Scientist: The target is a YbjN domain-containing protein from a Cyclobacteriaceae bacterium: MKVVEIVKAYAESIEAKYSSYDETKAAVIVPIGQHRHQTVLAELRNINGVPYISLTSKISNKEAIKDKDIYERQKNLLFGKLVIEKDYLEIRAYLENTMSHDLIKEVFNEIAAFADIYEKKYTGKDIF

The starting nanobody, numbered sequentially along its chain, is: EVQLVESGGGLVQAGGSLRLSCVASGITDPNIPLAWYRQPPGNERDWVATISNLASKLADSVKGRFTVSRDNAKNTLYLQMNSLEPEDTATYYCWDEQNDIWGQGTLVTVSS

In silico complex, binder last:
């Protein structure tokens, strides 16, 4: 399944807006409630010659993170992991080719919800 | 509006069993994960379990002793606790991940 098709299917299922950048990248603006929103970026990635689709949402600049146990805080995530890439803390999950549409929807929901919760906790803002 | 109400706590002897319930009103999407946390006296809340419609996960400290389940028709989350130990003594809370809403908690006391 192509990146744009996955993002479009999810966005339509929650009546949200999405944007396509190209065949390898698309984003959905997920409404969280109470006028809050969280962007989830889907990207086609190549890992050791194998293509994967990643879902990523930014939480904060890494400088806002001063808690040594942030790695421990991700234990309750069903699908995602906390990663630091360049200057940002992000939550990221990889989609497998065998995942059902309903399971993919749950992955999107987790990425958006936890990114928003942690963004609010660490920055007090809804920037990402 | 989402509201979460826990019940089923009480006093139980070590080695015993207890089943907690969390009734979630106002949730319309069964794919939204619900979680159990516990707060031992004088300590921070610790994650116990998470369950969505299609997936579940338990903390290592309770694996093999606790089971999490969900009845979407009743909007109810369950935590079955077996082989209880005094260290399981805590106030147990359910949590709605998407709305960041907590229930009032239900106290579990495990006596030796």
């Amino acid at each position: 399944m192509k990146v744009v098709e996955i993002v479009k299917a999810y966005a339509e299922s929650i009546e949200a807006k999405y944007s396509s950048y190209d065949e390898t990248k698309a984003a959905v603006i997920v409404p969280i409630g109470q006028h809050r929103h969280q962007t989830v970026l889907a990207e086609l990635r190549n890992i050791n010659g194998v293509p994967y689709i990643s879902l990523t949402s930014k939480i904060s600049n890494k400088e806002a993170i001063k808690d040594k146990d942030i790695y421990e805080r991700q234990k309750n995530l069903l699908f995602g992991k906390l990663v630091i890439e360049k200057d940002y803390l992000e939550i990221r999950a990889y989609l497998e080719n065998t995942m059902s549409h309903d399971l993919i929807k749950e992955v999107f929901n987790e990425i958006a919800a936890f990114a928003d919760i942690y963004e609010k906790k660490y920055t007090g803002k809804d920037i990402f | 509006e989402v509201q979460l109400v826990e019940s089923g706590g009480g006093l139980v002897q070590a080695g015993g069993s207890l089943r907690l319930s969390c009734v979630a009103s106002g949730i319309t999407d069964p794919n939204i994960p619900l979680a159990w946390y516990r707060q031992p006296p004088g300590n921070e809340r610790d994650w116990v379990a998470t369950i969505s419609n299609l997936a579940s996960k338990l903390a290592d400290s309770v694996k093999g002793r606790f089971t999490v389940s969900r009845d979407n028709a009743k909007n109810t989350l369950y935590l079955q606790m077996n082989s209880l130990e005094p260290e399981d003594t805590a106030t147990y809370y359910c949590w709605d991940e998407q709305n960041d809403i907590w229930g009032q908690g239900t106290l579990v006391t495990v006596s030796s």

Colleague: All structures and binding outcomes here are computed, and none has been tested experimentally.

Scientist: The first trial changes binder Thr50 to Tyr, Ser56 to Asp and Lys57 to Arg, all in CDR2. Thr50 and Lys57 hydrogen-bond to the target backbone across Lys75 to Leu77, and Ser56 grazes target Leu78. Would you agree that this variant is predicted to bind better?

Colleague: I disagree; it fares far worse, with no reliable pose. Larger side chains may disrupt those backbone bonds, but the substitutions cannot be judged separately.

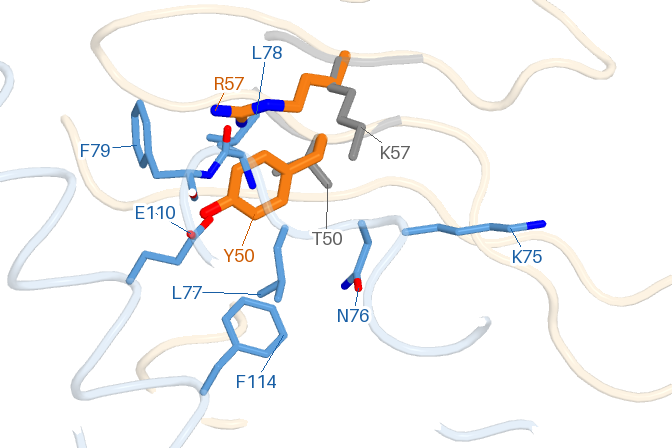
Lys57 to Arg and Thr50 to Tyr are overlaid on the earlier pose, with old side chains gray, new ones orange and target residues, including Lys75 to Phe79, blue. Throughout, dashed lines are the polar contacts of just the one model drawn; the text counts only contacts that most of the models share.

Scientist: Binder Ala55 rests against target Phe79. What does Ala55 to Pro do to the complex?

Colleague: It greatly weakens predicted binding, leaving the pose uncertain. Proline restricts the backbone and removes its amide hydrogen, which may distort CDR2.

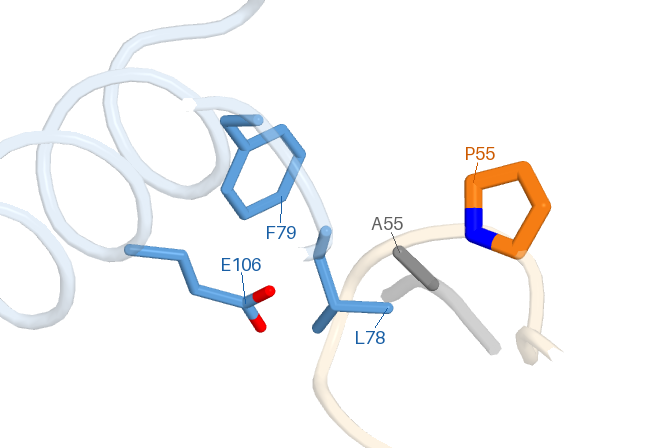
Ala55 to Pro is overlaid on the earlier pose beside target Leu78 and Phe79.

Scientist: Binder Leu54 lies against target Asp102, Leu103 and Glu106, while binder Gln98 skims target Ile32 and Ala113. Do Leu54 to Val and Gln98 to Val bring stronger binding?

Colleague: No, modelled binding weakens sharply, and no dependable pose emerges. Valine may be too short to reach that helix, though either substitution could be responsible.

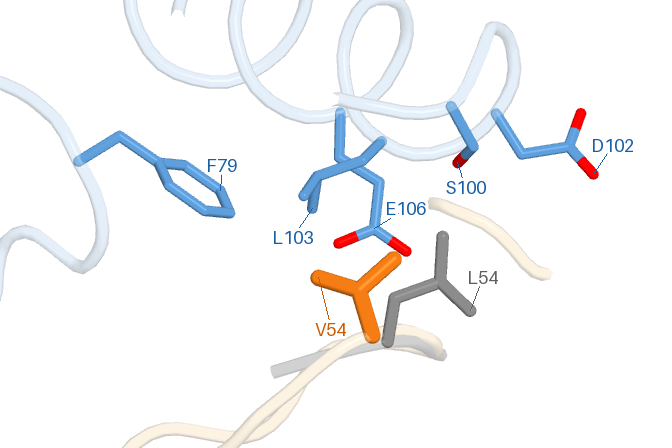
Leu54 to Val is overlaid on the earlier pose near target Asp102, Leu103 and Glu106.

Scientist: Binder Thr50 contacts target Asn76 and Leu78, and binder Ser52 hydrogen-bonds to target Glu106. Do Thr50 to His and Ser52 to Arg loosen or tighten the grip?

Colleague: They loosen the predicted grip greatly, and the placement is unclear. Arginine complements glutamate in charge, but these positions may only have room for small residues.

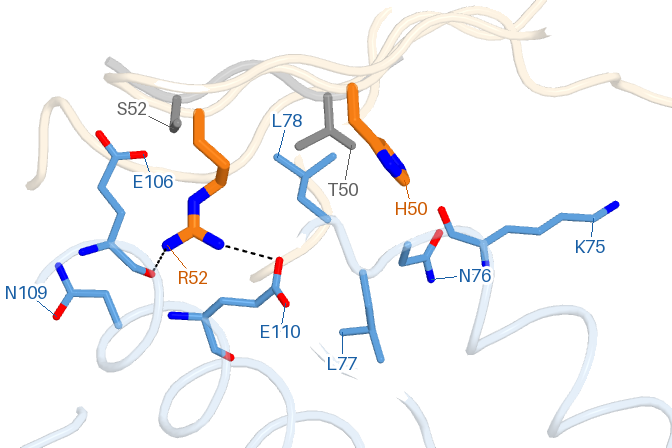
Ser52 to Arg and Thr50 to His appear with target Asn76, Leu78 and Glu106.

Scientist: Next, binder Ser52 to Arg comes with Ala55 to Gly, at the contacts with target Glu106 and Phe79. Is this predicted to be the better binder?

Colleague: No, far worse, without a trustworthy pose. Losing serine's hydroxyl or alanine's methyl could plausibly unseat the loop.

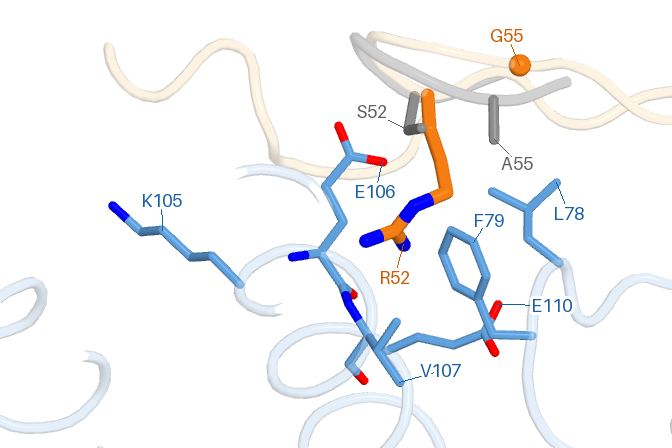
Ser52 to Arg and Ala55 to Gly are overlaid on the earlier pose near target Phe79 and Glu106.

Scientist: Binder Ser52 to His, Leu54 to Phe and Ala55 to Pro alter the stretch touching target Phe79, Asp102, Leu103 and Glu106. Suppose I claim this binds better.

Colleague: The prediction disagrees: it is much worse, with no settled pose. Proline was already damaging alone, so this says little about the aromatic rings.

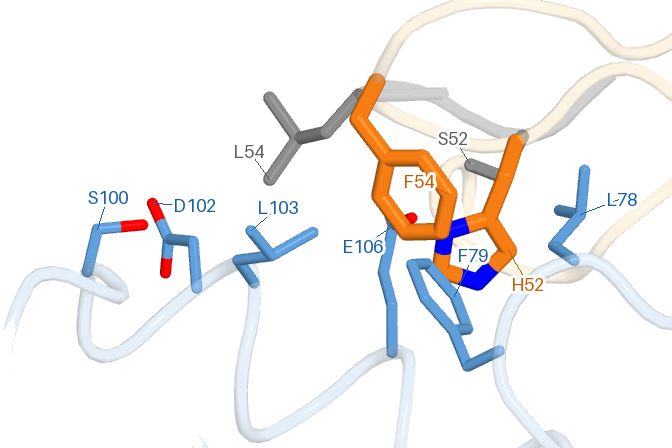
Leu54 to Phe and Ser52 to His are overlaid on the earlier pose near target Leu103 and Glu106.

Scientist: Binder Asp29 has no steady partner, Lys57 bonds to the target backbone, and Glu97 touches target Phe114 near the like-charged Glu110. What do Asp29 to Tyr, Lys57 to Asn and Glu97 to His do to the complex?

Colleague: They are predicted to weaken it, and its geometry is uncertain. Losing lysine's reach may outweigh any relief from charge repulsion.

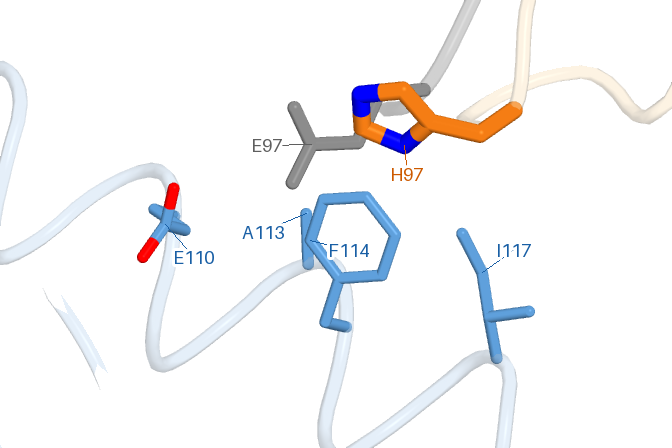
Glu97 to His appears with target Glu110 and Phe114.

Scientist: Do binder Asp29 to Glu, with no steady contact to lose, and Ser52 to Asp, at the hydrogen bond to target Glu106, bring stronger binding?

Colleague: No, expected binding falls steeply, with no credible pose. Aspartate could repel Glu106. Every variant replacing Ser52 fares badly, suggesting a need for its small hydroxyl side chain, although none changes it alone.

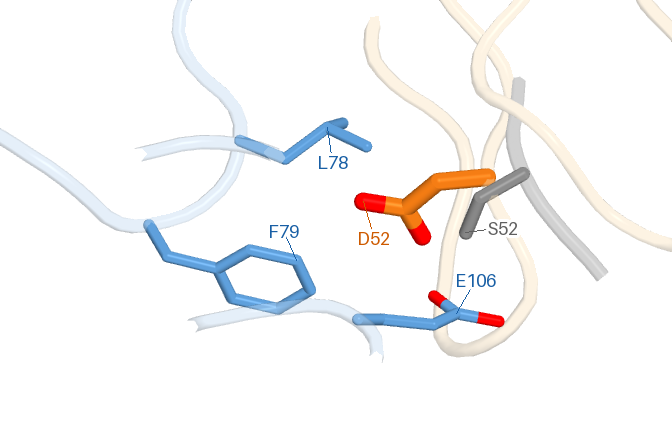
Ser52 to Asp is overlaid on the earlier pose beside target Glu106.

Scientist: Binder Asn31 brushes target Asn109, Leu54 lies against the target's Leu103 helix, and Glu97 meets target Phe114. How do Asn31 to Lys, Leu54 to Lys and Glu97 to Met affect the grip?

Colleague: The computed grip weakens, and the pose is unresolved. Lysine may be a poor substitute for leucine's nonpolar packing. The starting design remains the incumbent.

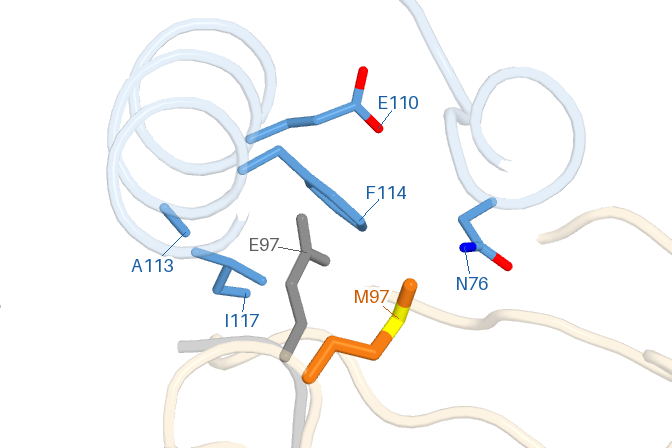
Glu97 to Met appears with target Glu110, Phe114 and Ile117.

Scientist: Now come binder Ile32 to Leu, Asn53 to Leu and Gln98 to Arg. Ile32 lacks a steady contact, Asn53's backbone bonds to target Glu106, and Gln98 only skims the target. Is this predicted to be better?

Colleague: Yes, and it becomes the incumbent. Leu32 meets target Ala113, Arg98 lies against target Ile117, and Leu53 just grazes Glu106. Binder Trp95 also gains contact with target Arg73, and binder Asp100 forms a salt bridge with target Lys121. Better coverage of the Ala113 helix may explain the gain, which belongs to the substitutions jointly.

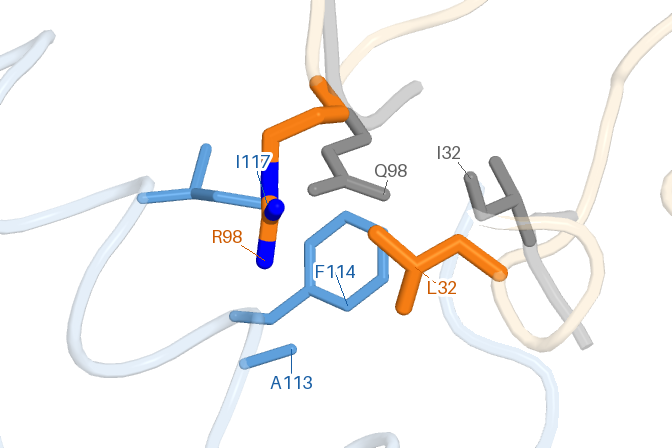
Gln98 to Arg and Ile32 to Leu appear near target Ala113 and Ile117, with the old binder overlaid on the new pose.

Scientist: Binder Ala55 touches target Phe79, and Asp100 now pairs with target Lys121. Would you agree that Ala55 to Leu with Asp100 to Ser improves on the incumbent?

Colleague: No, predicted binding is far worse, with no reliable placement. Leucine may crowd Phe79, while serine cannot keep the salt bridge.

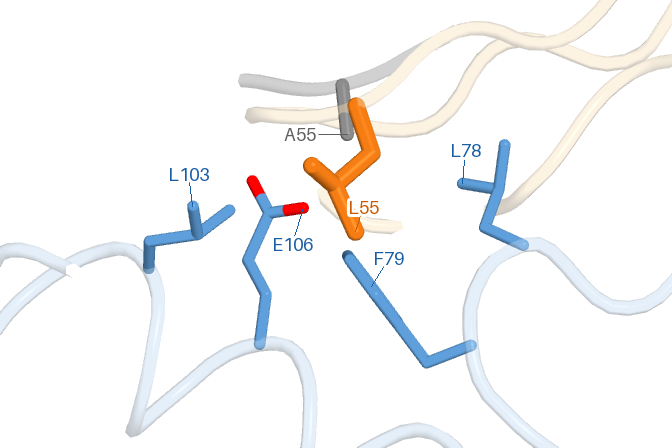
Ala55 to Leu is overlaid on the earlier pose beside target Leu78 and Phe79.

Scientist: What does binder Asp100 to Glu alone do, at that bridge to target Lys121?

Colleague: It strengthens the modelled complex and is carried forward. Glu100 bridges to both target Arg73 and Lys121, probably because its extra methylene extends its reach. Binder Trp47 and Thr50 gain hydrogen bonds to the backbone of target Lys75, while binder Lys57 loses its own and Trp95 leaves Arg73.

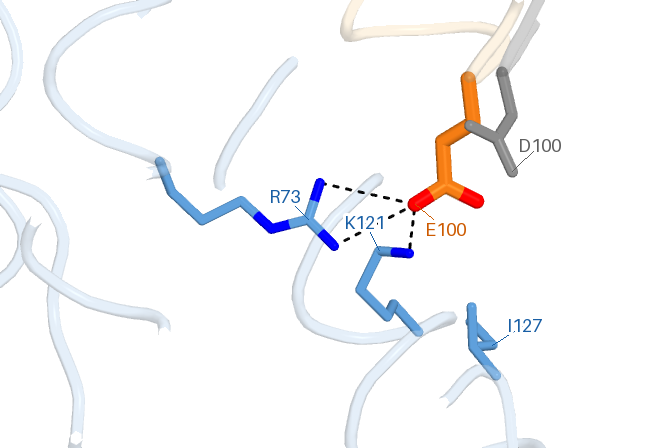
Asp100 to Glu appears with target Arg73 and Lys121.

Scientist: Binder Leu32 touches target Ala113, and Arg98 lies along target Phe114 and Ile117. Do Leu32 to Ile and Arg98 to Asn bring stronger binding?

Colleague: No, predicted binding drops sharply. Binder Ile32 meets Phe114 instead of Ala113, Asn98 retains only Ile117, and binder Ala55 loses target Leu78. Altered branching and a shorter side chain may together fit the helix less well.

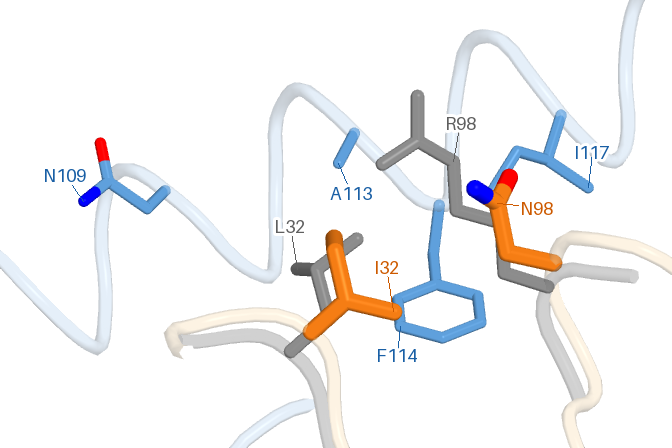
Leu32 to Ile and Arg98 to Asn appear with target Ala113, Phe114 and Ile117.

Scientist: In the incumbent, Leu53's backbone bonds to target Glu106, and Glu100 bridges target Arg73 and Lys121. Do Leu53 to Pro and Glu100 to Phe loosen or tighten the grip?

Colleague: They tighten the predicted grip, giving a new incumbent. Phe100 nestles among target Arg73, Ile117, Tyr118 and Lys121, while Pro53 hardly touches Glu106. Binder Tyr37 gains a hydrogen bond to target Glu72, and Lys57 regains its bond to target Lys75. Arginine and lysine have long hydrocarbon stems, so aromatic packing may more than repay the lost salt bridges. Proline could also contribute by stiffening CDR2.

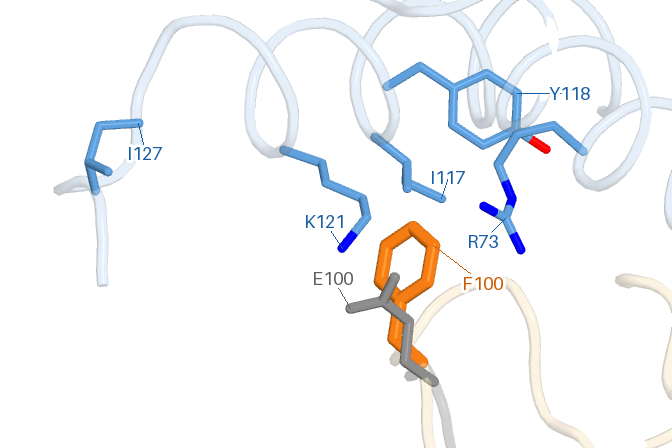
Glu100 to Phe appears with target Arg73, Ile117, Tyr118 and Lys121.

Scientist: Binder Pro33, in CDR1, sits against target Phe114. Is Pro33 to Thr predicted to be better?

Colleague: No, far worse. The pose shifts, Thr33 merely brushes target Leu78, and binder Leu32 and Tyr37 lose target Ala113 and Glu72, respectively. Proline's ring probably both packs and holds the loop in register.

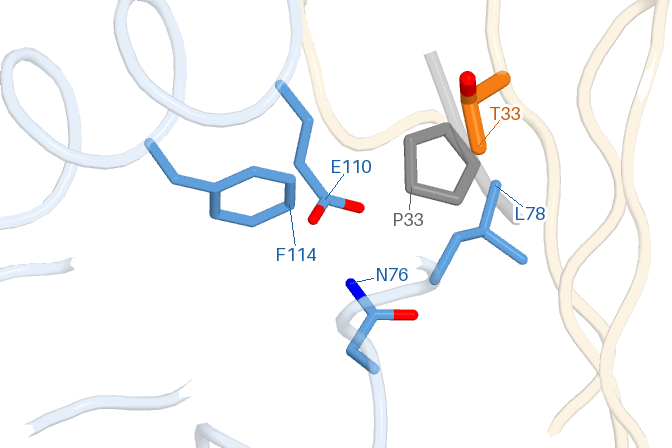
Pro33 to Thr appears with target Leu78 and Phe114.

Scientist: Binder Ser56 only grazes target Leu78. Suppose I claim that Ser56 to Asn binds better.

Colleague: I disagree; it is predicted to be far worse, with no dependable pose. That faint contact doesn't explain so large a loss.

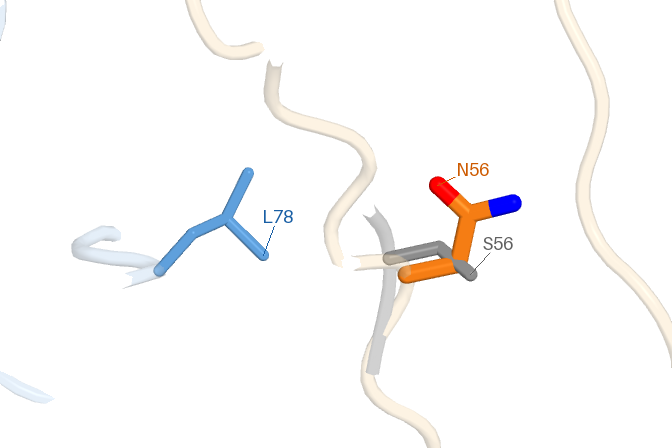
Ser56 to Asn is overlaid on the earlier pose beside target Leu78.

Scientist: Binder Lys57 bonds to the backbone of target Gln74, Lys75 and Leu77 and rests against Lys75 and Leu78. Binder Phe100 covers the patch around target Ile117. What do Lys57 to Arg and Phe100 to Gly do to the complex?

Colleague: They weaken predicted binding, so the incumbent stays. Arg57 keeps the backbone bonds but not the packing, Gly100 makes no steady contact, and binder Tyr37 loses target Glu72. The missing ring is a likely cause, though it isn't isolated.

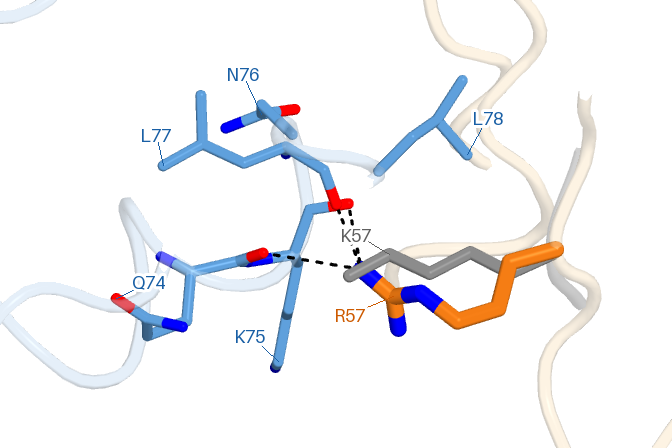
Lys57 to Arg appears with target Gln74 through Leu78.

Scientist: Which design is best overall?

Colleague: The one carrying Ile32 to Leu, Asn53 to Pro, Gln98 to Arg and Asp100 to Phe. Its interface is confidently modelled, and it is predicted to bind far better than the start: EVQLVESGGGLVQAGGSLRLSCVASGITDPNLPLAWYRQPPGNERDWVATISPLASKLADSVKGRFTVSRDNAKNTLYLQMNSLEPEDTATYYCWDERNFIWGQGTLVTVSS

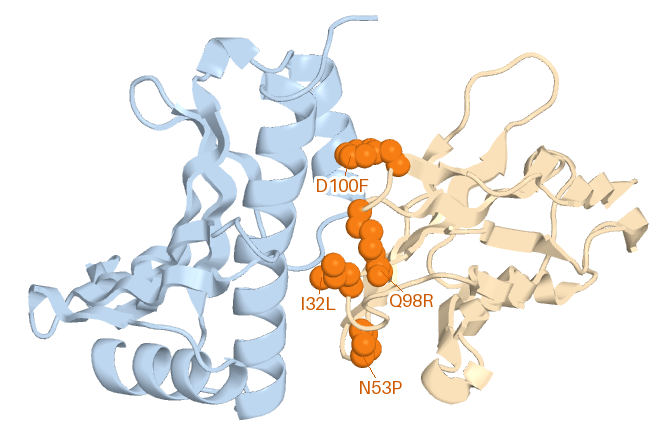
The final complex shows the target in pale blue and the binder in pale orange, with side chains that differ from the start as orange spheres.

Scientist: What does this target want from a binder?

Colleague: The predictions favor packing along its helix from Ala113 to Lys121: binder Leu32 on Ala113, Pro33 on Phe114, the long Arg98 on Ile117, and an aromatic ring at 100 among target Arg73, Ile117, Tyr118 and Lys121.

They also favor polar anchors. Binder Glu97 forms a salt bridge with target Arg73 and hydrogen-bonds to Asn76 and Tyr118. Binder Tyr37 bonds to target Glu72 and Asn76, while binder Trp47, Thr50 and Lys57 hold the target backbone around Lys75.

In CDR2, they favor keeping the small Ser52 for target Glu106, the nonpolar Leu54 against target Leu103, and the compact Ala55 against target Leu78 and Phe79. Proline is accommodated at binder position 53, but the clearest changes to avoid are Ala55 to Pro, Pro33 to Thr and Ser56 to Asn. Bulk at 50 and bulk or charge at 52 also look unfavorable, though that evidence comes only from combined substitutions.